How does a protein grip a surface with so few side chains to hold? This site, on a DUF3617 domain-containing protein from Sphingomonadales, consisted largely of strands rich in glycine and serine, with a few hydrophobic residues among polar and charged neighbours. Our binder was a nanobody, numbered here sequentially rather than by an antibody scheme. All structures and effects on binding came from computer modelling, and none was measured.

The target sequence was: MRSLLLRAALGLGIGLAATAAASPETARDLSALSALDSGRWQIRDLDSGASQTLCVGDRRVLMQIRHGAAQCEWTVIRNEARQSTITYSCPNGSGRTAMRLETPRLAQIDSQGVLNGIPYGMRAEARRTGACR

The nanobody began as: QVQLQESGGGLVQAGGSLRLSCAASGSVSNIDYMGWYRQAPGKEREFVAGILIGFFGFYADSVKGRFTISRDNDTVYLQMNSLKPEDTAVYYCAAWKFRTTPTGRALAYWGQGTQVTVSS

Predicted starting complex, target first:
């Protein structure tokens, strides 16, 4: 029993934890998205005039607003200082978002996709309005 | 108004292929999306595939890798390969306009449907 435990411990301690698996979160960091301030954001749909409020800690929520906190797989199309574009595949649908950074507290969002079988198109202004809570 | 006409349905053996077509006519210059939906007997209508103008196609998980959606002007196609009996349904073409009024309300248009039957 003790020799098997030693081999299992050695197997756990080697390389697997240190290698490629640690990179996926940092590989999803987009330059324009990282420049945005955290906090309370108002998202205003430019076509309908409707607004919603989000508490943004993880800026990535701004790239998939219609899909919320769903676990989506991203493909980065464009990663520039003031412009980020991705496509995403989620359990409830897929889409794409282009985000253009104007200031750390102001961004333009263009999203199109399908959610639960229904297509959507959204152009929105995202503006930080204060602290969360 | 937008009118949608499906064609290309029929009877095919499992493993076979069909190509559906949907021609849009009328006020077509501002269509933003066209897609395919299907309804089997006793089931709700479900999404199959869709295409946003100028972008890639989107697919339901059950058809990924077997079906391909494409668009040529005002006609959308659904190439259906490796057909299975569970693909048997009435297939509907649909089109959406996202910004057709001052309020920005989306409008959807539906075709009459075409039957696809896959025999084992």
């Amino acid at each position: 029993m003790r020799s098997l435990l030693l081999r299992a411990a050695l197997g756990l301690g080697i390389g697997l934890a240190a290698t490629a698996a640690a990179s996926p979160e940092t590989a999803r960091d987009l330059s324009a998205l990282s420049a945005l301030d955290s906090g309370r954001w108002q998202i205003r749909d430019l076509d309908s005039g409707a607004s919603q409020t989000l508490c943004v800690g993880d800026r990535r929520v701004l790239m998939q607003i219609r899909h919320g906190a769903a676990q989506c797989e991203w493909t980065v199309i464009r990663n520039e200082a003031r412009q980020s574009t991705i496509t995403y595949s989620c359990p409830n649908g897929s889409g794409r978002t282009a985000m253009r950074l104007e200031t750390p507290r102001l961004a333009q969002i263009d999203s199109q996709g399908v959610l639960n079988g229904i297509p959507y198109g959204m152009r929105a202004e995202a503006r930080r309005t204060g602290a969360c809570r | 108004q937008v009118q949608l006409q499906e064609s290309g349905g029929g009877l095919v053996q499992a493993g076979g292929s069909l190509r559906l077509s949907c021609a849009a006519s009328g006020s077509v210059s501002n269509i933003d999306y066209m897609g395919w939906y299907r309804q089997a007997p006793g089931k709700e209508r479900e999404f199959v595939a869709g295409i946003l103008i100028g972008f890639f196609g989107f697919y339901a998980d059950s058809v990924k890798g077997r079906f391909t959606i494409s668009r040529d002007n005002d006609t959308v196609y659904l190439q259906m390969n490796s057909l299975k009996p569970e693909d048997t349904a009435v297939y509907y073409c649909a089109a959406w306009k996202f910004r057709t009024t001052p309020t920005g309300r989306a409008l959807a248009y539906w075709g009459q449907g075409t039957q696809v039957t896959v025999s084992s």

At the outset, binder Tyr33, Phe47, Phe58, Trp96 and Phe98 lay over and around target Val114, Ile118 and Pro119. We'll compare each mutant with the parent sequence, meaning the best design up to that point.

## Mutant 1: F56L and W96Y

This pair reduced predicted binding, and the parent sequence stayed. Binder position 56, in CDR2, had no stable contact either way. In CDR3, Trp96 had covered target Ile118 and Pro119, while the smaller tyrosine reached only Pro119. With two replacements at once, we couldn't assign the blame.

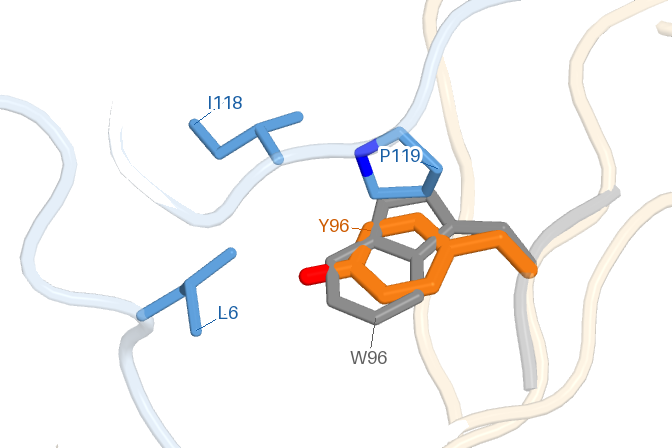
W96Y near target Ile118 and Pro119, with the old binder superposed on the new pose, the old side chain gray, the new one orange and target residues blue. These views use one predicted model apiece and draw its polar contacts as dashes; the discussion ignores those that don't recur across predictions.

## Mutant 2: F55R

F55R, in CDR2, was predicted to be harmful and was dropped. The phenylalanine had rested against target Arg96. Arginine instead formed a salt bridge with target Asp110 and lay against Gln112, but it also approached Arg123. Repulsion there, plus the cost of stripping water from a charge, may have outweighed the new bridge.

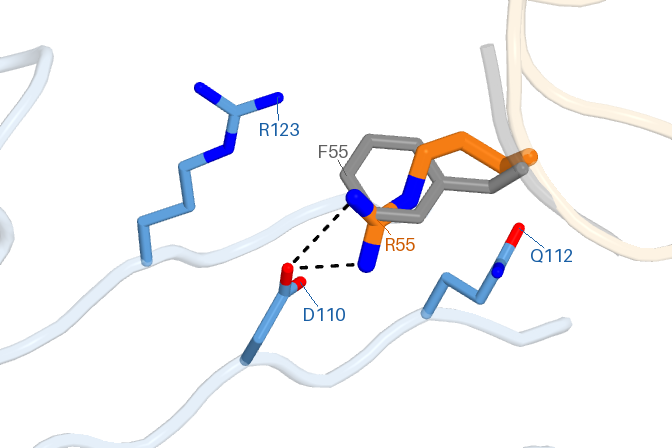
F55R with target Asp110, Gln112 and Arg123, the old binder superposed on the new pose.

## Mutant 3: Y33K

With Y33K, predicted binding was sharply reduced. Binder Tyr33, in CDR1, had sat on target Val114 and Pro119, and the lysine mutant could not be placed reliably at all. A flexible, charged chain was presumably a poor substitute for a ring on that nonpolar patch. We kept tyrosine.

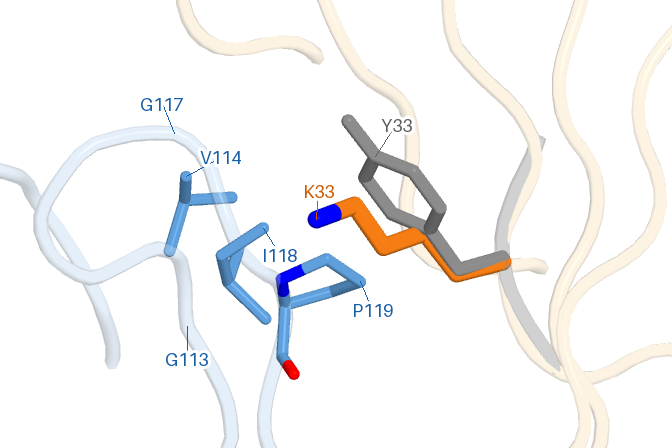
Y33K near target Val114, Ile118 and Pro119, with the mutant superposed on the earlier pose.

## Mutant 4: L52S and F58T

These CDR2 replacements were predicted to be very harmful, and neither was retained. Binder Leu52 had leaned on target Gln112, whereas serine only grazed Ser94. Binder Phe58 had spanned target Ser94, Gly95 and Val114, whereas threonine met Asn92. The nanobody shifted, and its Phe47 left target Val114. Losing a broad ring over flat strands could explain this, though the pair didn't isolate it.

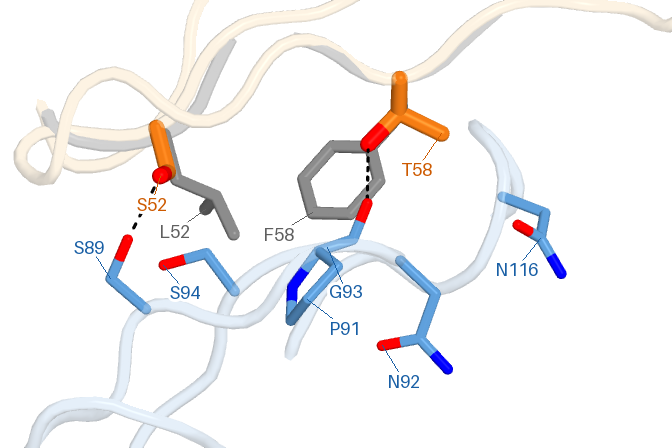
F58T and L52S with target Asn92, Ser94 and neighbours, the old binder superposed on the new pose.

## Mutant 5: L52S and T103A

Together, L52S and T103A improved predicted binding, giving us a new parent sequence. Binder Ser52 hydrogen-bonded to target Gln112, where leucine had simply packed. Binder Phe56 and Phe58 also closed onto that glutamine, while Phe55 left target Arg96. In CDR3, position 103 brushed target Ser48 before and after. The contacts pointed toward the serine, but the credit belonged to the pair. Looking back, F58T became the likelier culprit in mutant 4.

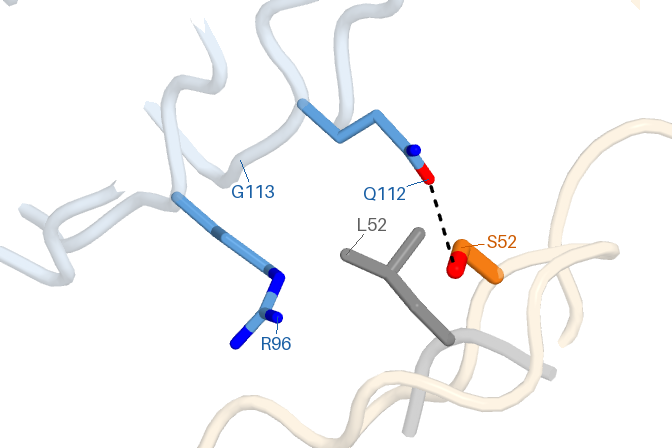
L52S with target Arg96, Gln112 and Gly113.

## Mutant 6: Y33F

Y33F was predicted to be helpful and joined the parent sequence. The ring still covered target Val114 and Pro119. The pose shifted, with binder Phe47 leaving target Gly117 and binder Phe58 leaving Ser94, so the contacts offered no clear explanation. Perhaps a ring without a hydroxyl was easier to bury on this hydrophobic patch.

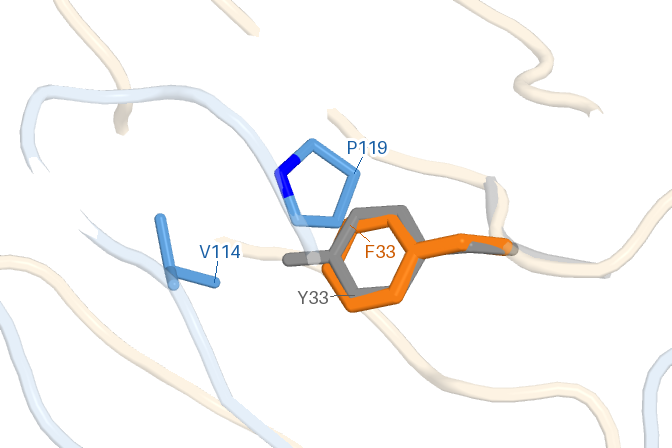
Y33F with target Val114 and Pro119, the old binder superposed on the new pose.

## Mutant 7: R99K and A106P

Predicted binding was essentially unchanged by these CDR3 replacements, so neither was adopted. Binder Arg99 had formed a salt bridge with target Asp47 and touched Gly121, while sitting near the like charge of Arg123. Lysine only skimmed Asp47. Binder Pro106 settled against target Ile118, which alanine had hardly reached, and the pose moved. Gains and losses may have cancelled.

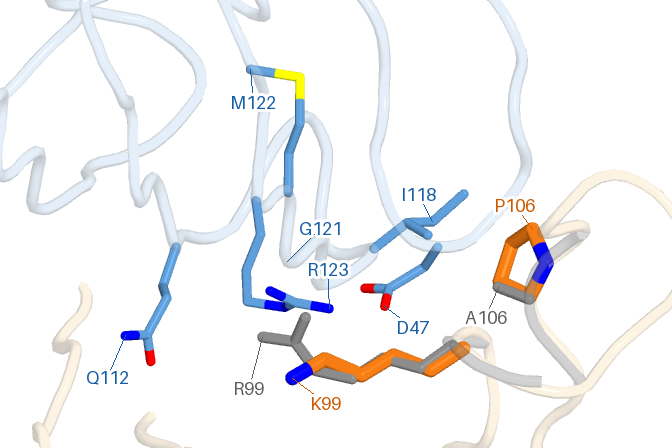
R99K and A106P with target Asp47, Ile118, Gly121 and Arg123.

## Mutant 8: S52F

S52F reduced predicted binding, and serine stayed. The new ring touched target Gln112, Gly113, Pro119 and Tyr120, but the hydrogen bond to Gln112 was gone. As the pose shifted, binder Phe55 replaced Phe56 and Phe58 on that glutamine, and binder Lys64 lost a hydrogen bond to target Ser89. Notice that a residue can touch more and still do less, here possibly by crowding its neighbours.

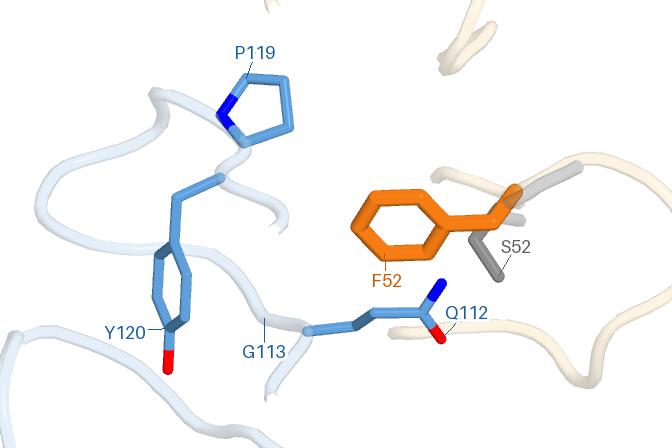
S52F with target Gln112, Gly113, Pro119 and Tyr120.

## Mutant 9: F55Y and F56H

This CDR2 pair was predicted to be strongly harmful and was set aside. Binder position 55 had no lasting contact with either ring. Binder Phe56 had lain against target Arg96 and Gln112, but histidine merely brushed Ser89 and Cys90 in a different pose. A more polar ring may have suited that packing role poorly, although the tyrosine could also have contributed.

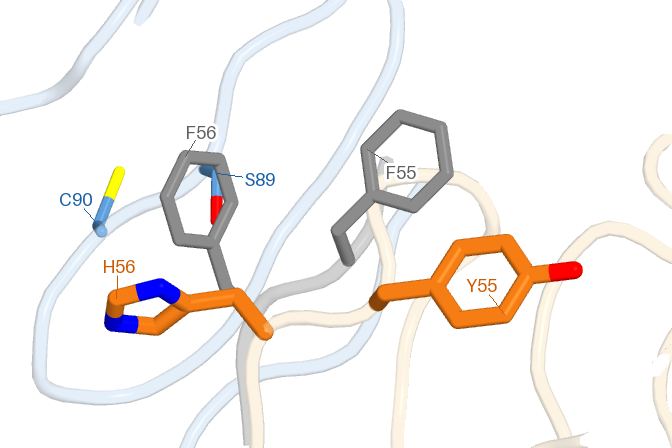
F56H and F55Y with target Ser89 and Cys90, the old binder superposed on the new pose.

## Mutant 10: T100K

T100K, in CDR3, improved predicted binding and entered the parent sequence. Threonine had made no consistent contact, and lysine lightly touched target Asp47 and Ser48. The pose adjusted, bringing binder Arg99 onto target Ser48 and binder Pro102 onto Ser48 and Gly49, while binder Lys64 lost its bond to target Ser89. Attraction toward Asp47 may have drawn the loop in, although the lysine formed no salt bridge.

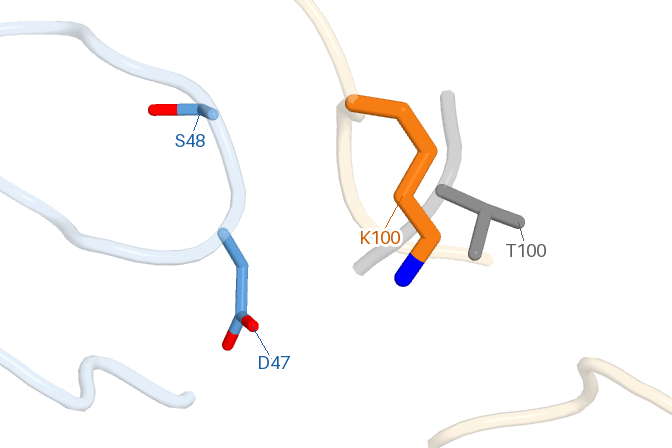
T100K with target Asp47 and Ser48.

## Mutant 11: F33T and F98Y

Here predicted binding was greatly reduced, and both phenylalanines stayed. Binder Thr33 lost the ring's hold on target Val114 and Pro119. In CDR3, Phe98 had stretched along target Pro119, Tyr120 and Gly121, whereas tyrosine met Gln112 in a different pose. The result fitted a need for a ring at position 33, but it couldn't tell us what F98Y would do alone.

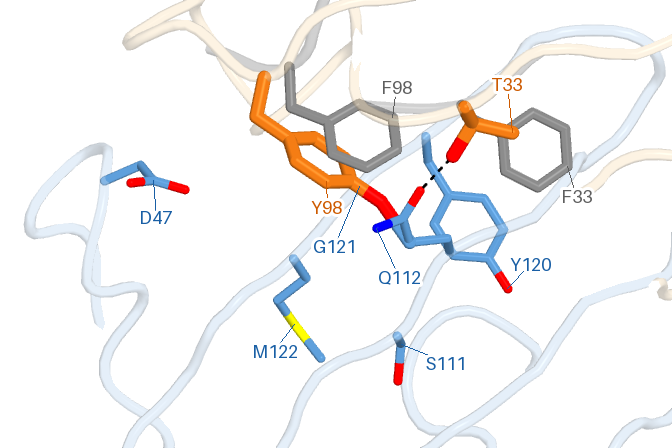
F98Y and F33T with target Gln112, Tyr120, Gly121 and neighbours, the old binder superposed on the new pose.

## Mutant 12: F56L

On its own, F56L was predicted to be harmless, though with no gain it wasn't kept. Leucine packed against target Arg96 and Gln112 just as phenylalanine had. Apparently a nonpolar side chain was enough at binder position 56, aromatic or not.

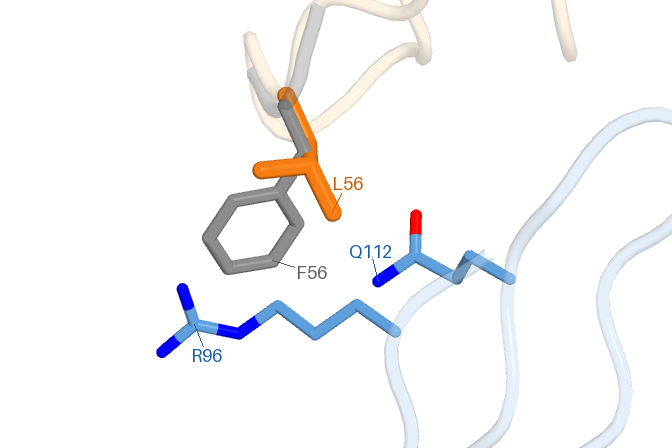
F56L with target Arg96 and Gln112.

## Mutant 13: W96F

W96F left predicted binding about unchanged, and tryptophan remained. Phenylalanine kept target Pro119 but gave up Ile118, and binder Pro102 lost touch with target Ala50. So the Ile118 contact seemed dispensable, at least in this parent sequence, which made its loss a doubtful explanation for mutant 1.

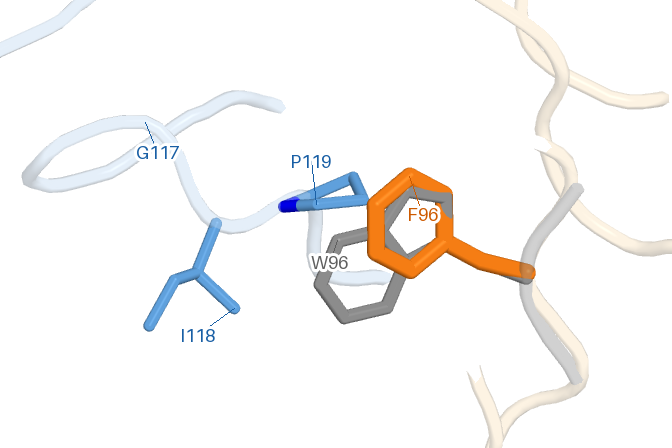
W96F with target Gly117, Ile118 and Pro119.

## Mutant 14: W96M and R99V

These CDR3 replacements were predicted to be severely harmful and were discarded. Binder Met96, like phenylalanine, held target Pro119 without Ile118. Binder Val99 lost arginine's contact with target Ser48, and binder Pro102 left Gly49, although binder Lys64 regained its bond to target Ser89. Removing a long, positive side chain near target Asp47 may have loosened the loop, or position 96 may have needed a ring.

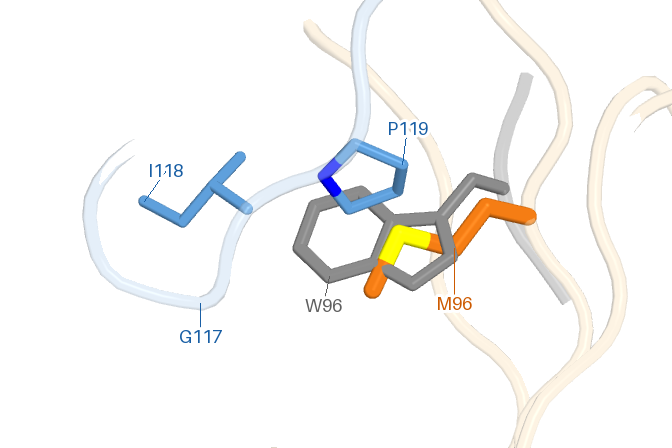
W96M with target Gly117, Ile118 and Pro119.

## Mutant 15: S52K and K100R

Predicted binding was reduced for this pair, so the parent sequence stood. Binder Lys52 still hydrogen-bonded to target Gln112 and also packed against it, but binder Phe55 displaced Phe56 there, as it had with S52F. Binder Arg100 grazed target Asp47 and Ser48 much as lysine had. Bulk at position 52 was the more plausible cause, though it wasn't isolated.

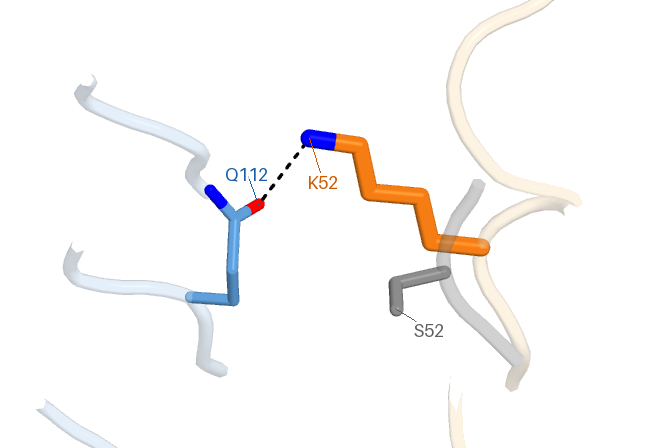
S52K with target Gln112.

## What the predictions favored

The best design carried Y33F, L52S, T100K and T103A. Its predicted binding was greatly improved over the start, and its interface was modelled with confidence.

Its sequence was: QVQLQESGGGLVQAGGSLRLSCAASGSVSNIDFMGWYRQAPGKEREFVAGISIGFFGFYADSVKGRFTISRDNDTVYLQMNSLKPEDTAVYYCAAWKFRKTPAGRALAYWGQGTQVTVSS

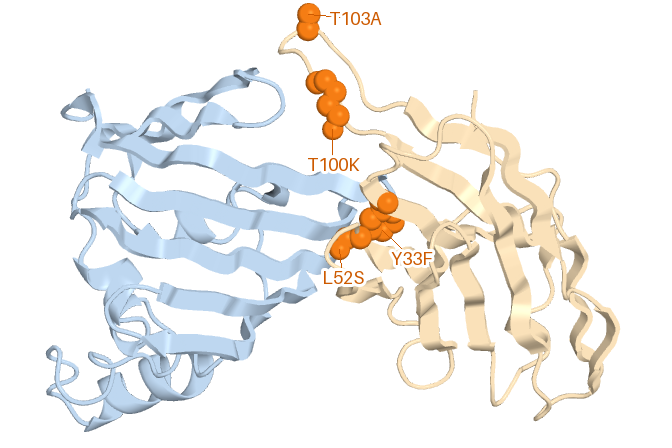
The final complex, with the target pale blue, the binder pale orange and side chains that differ from the start as orange spheres.

So what did this target want? The predictions favored aromatic cover for its hydrophobic patch and glycine-rich strands. Binder Phe33 sat on target Val114 and Pro119, binder Phe58 reached from target Gly95 to Val114, and binder Phe98 ran along target Pro119 to Gly121. Either tryptophan or phenylalanine served at binder position 96. From the framework, Phe47 added packing on target Val114, and Tyr37 hydrogen-bonded to the backbone of target Gly117, though neither was varied.

Around target Gln112, the predictions favored a small hydrogen-bonding serine at binder position 52, with phenylalanine or leucine at 56. Beside the target's Asp47 and Ser48 loop, they favored long, positive side chains at binder positions 99 and 100.

They argued against lysine at binder position 33, arginine at 55 and bulk at 52. Less firmly, because these came only in pairs, they also warned against threonine at 33 or 58, histidine at 56 and valine at 99.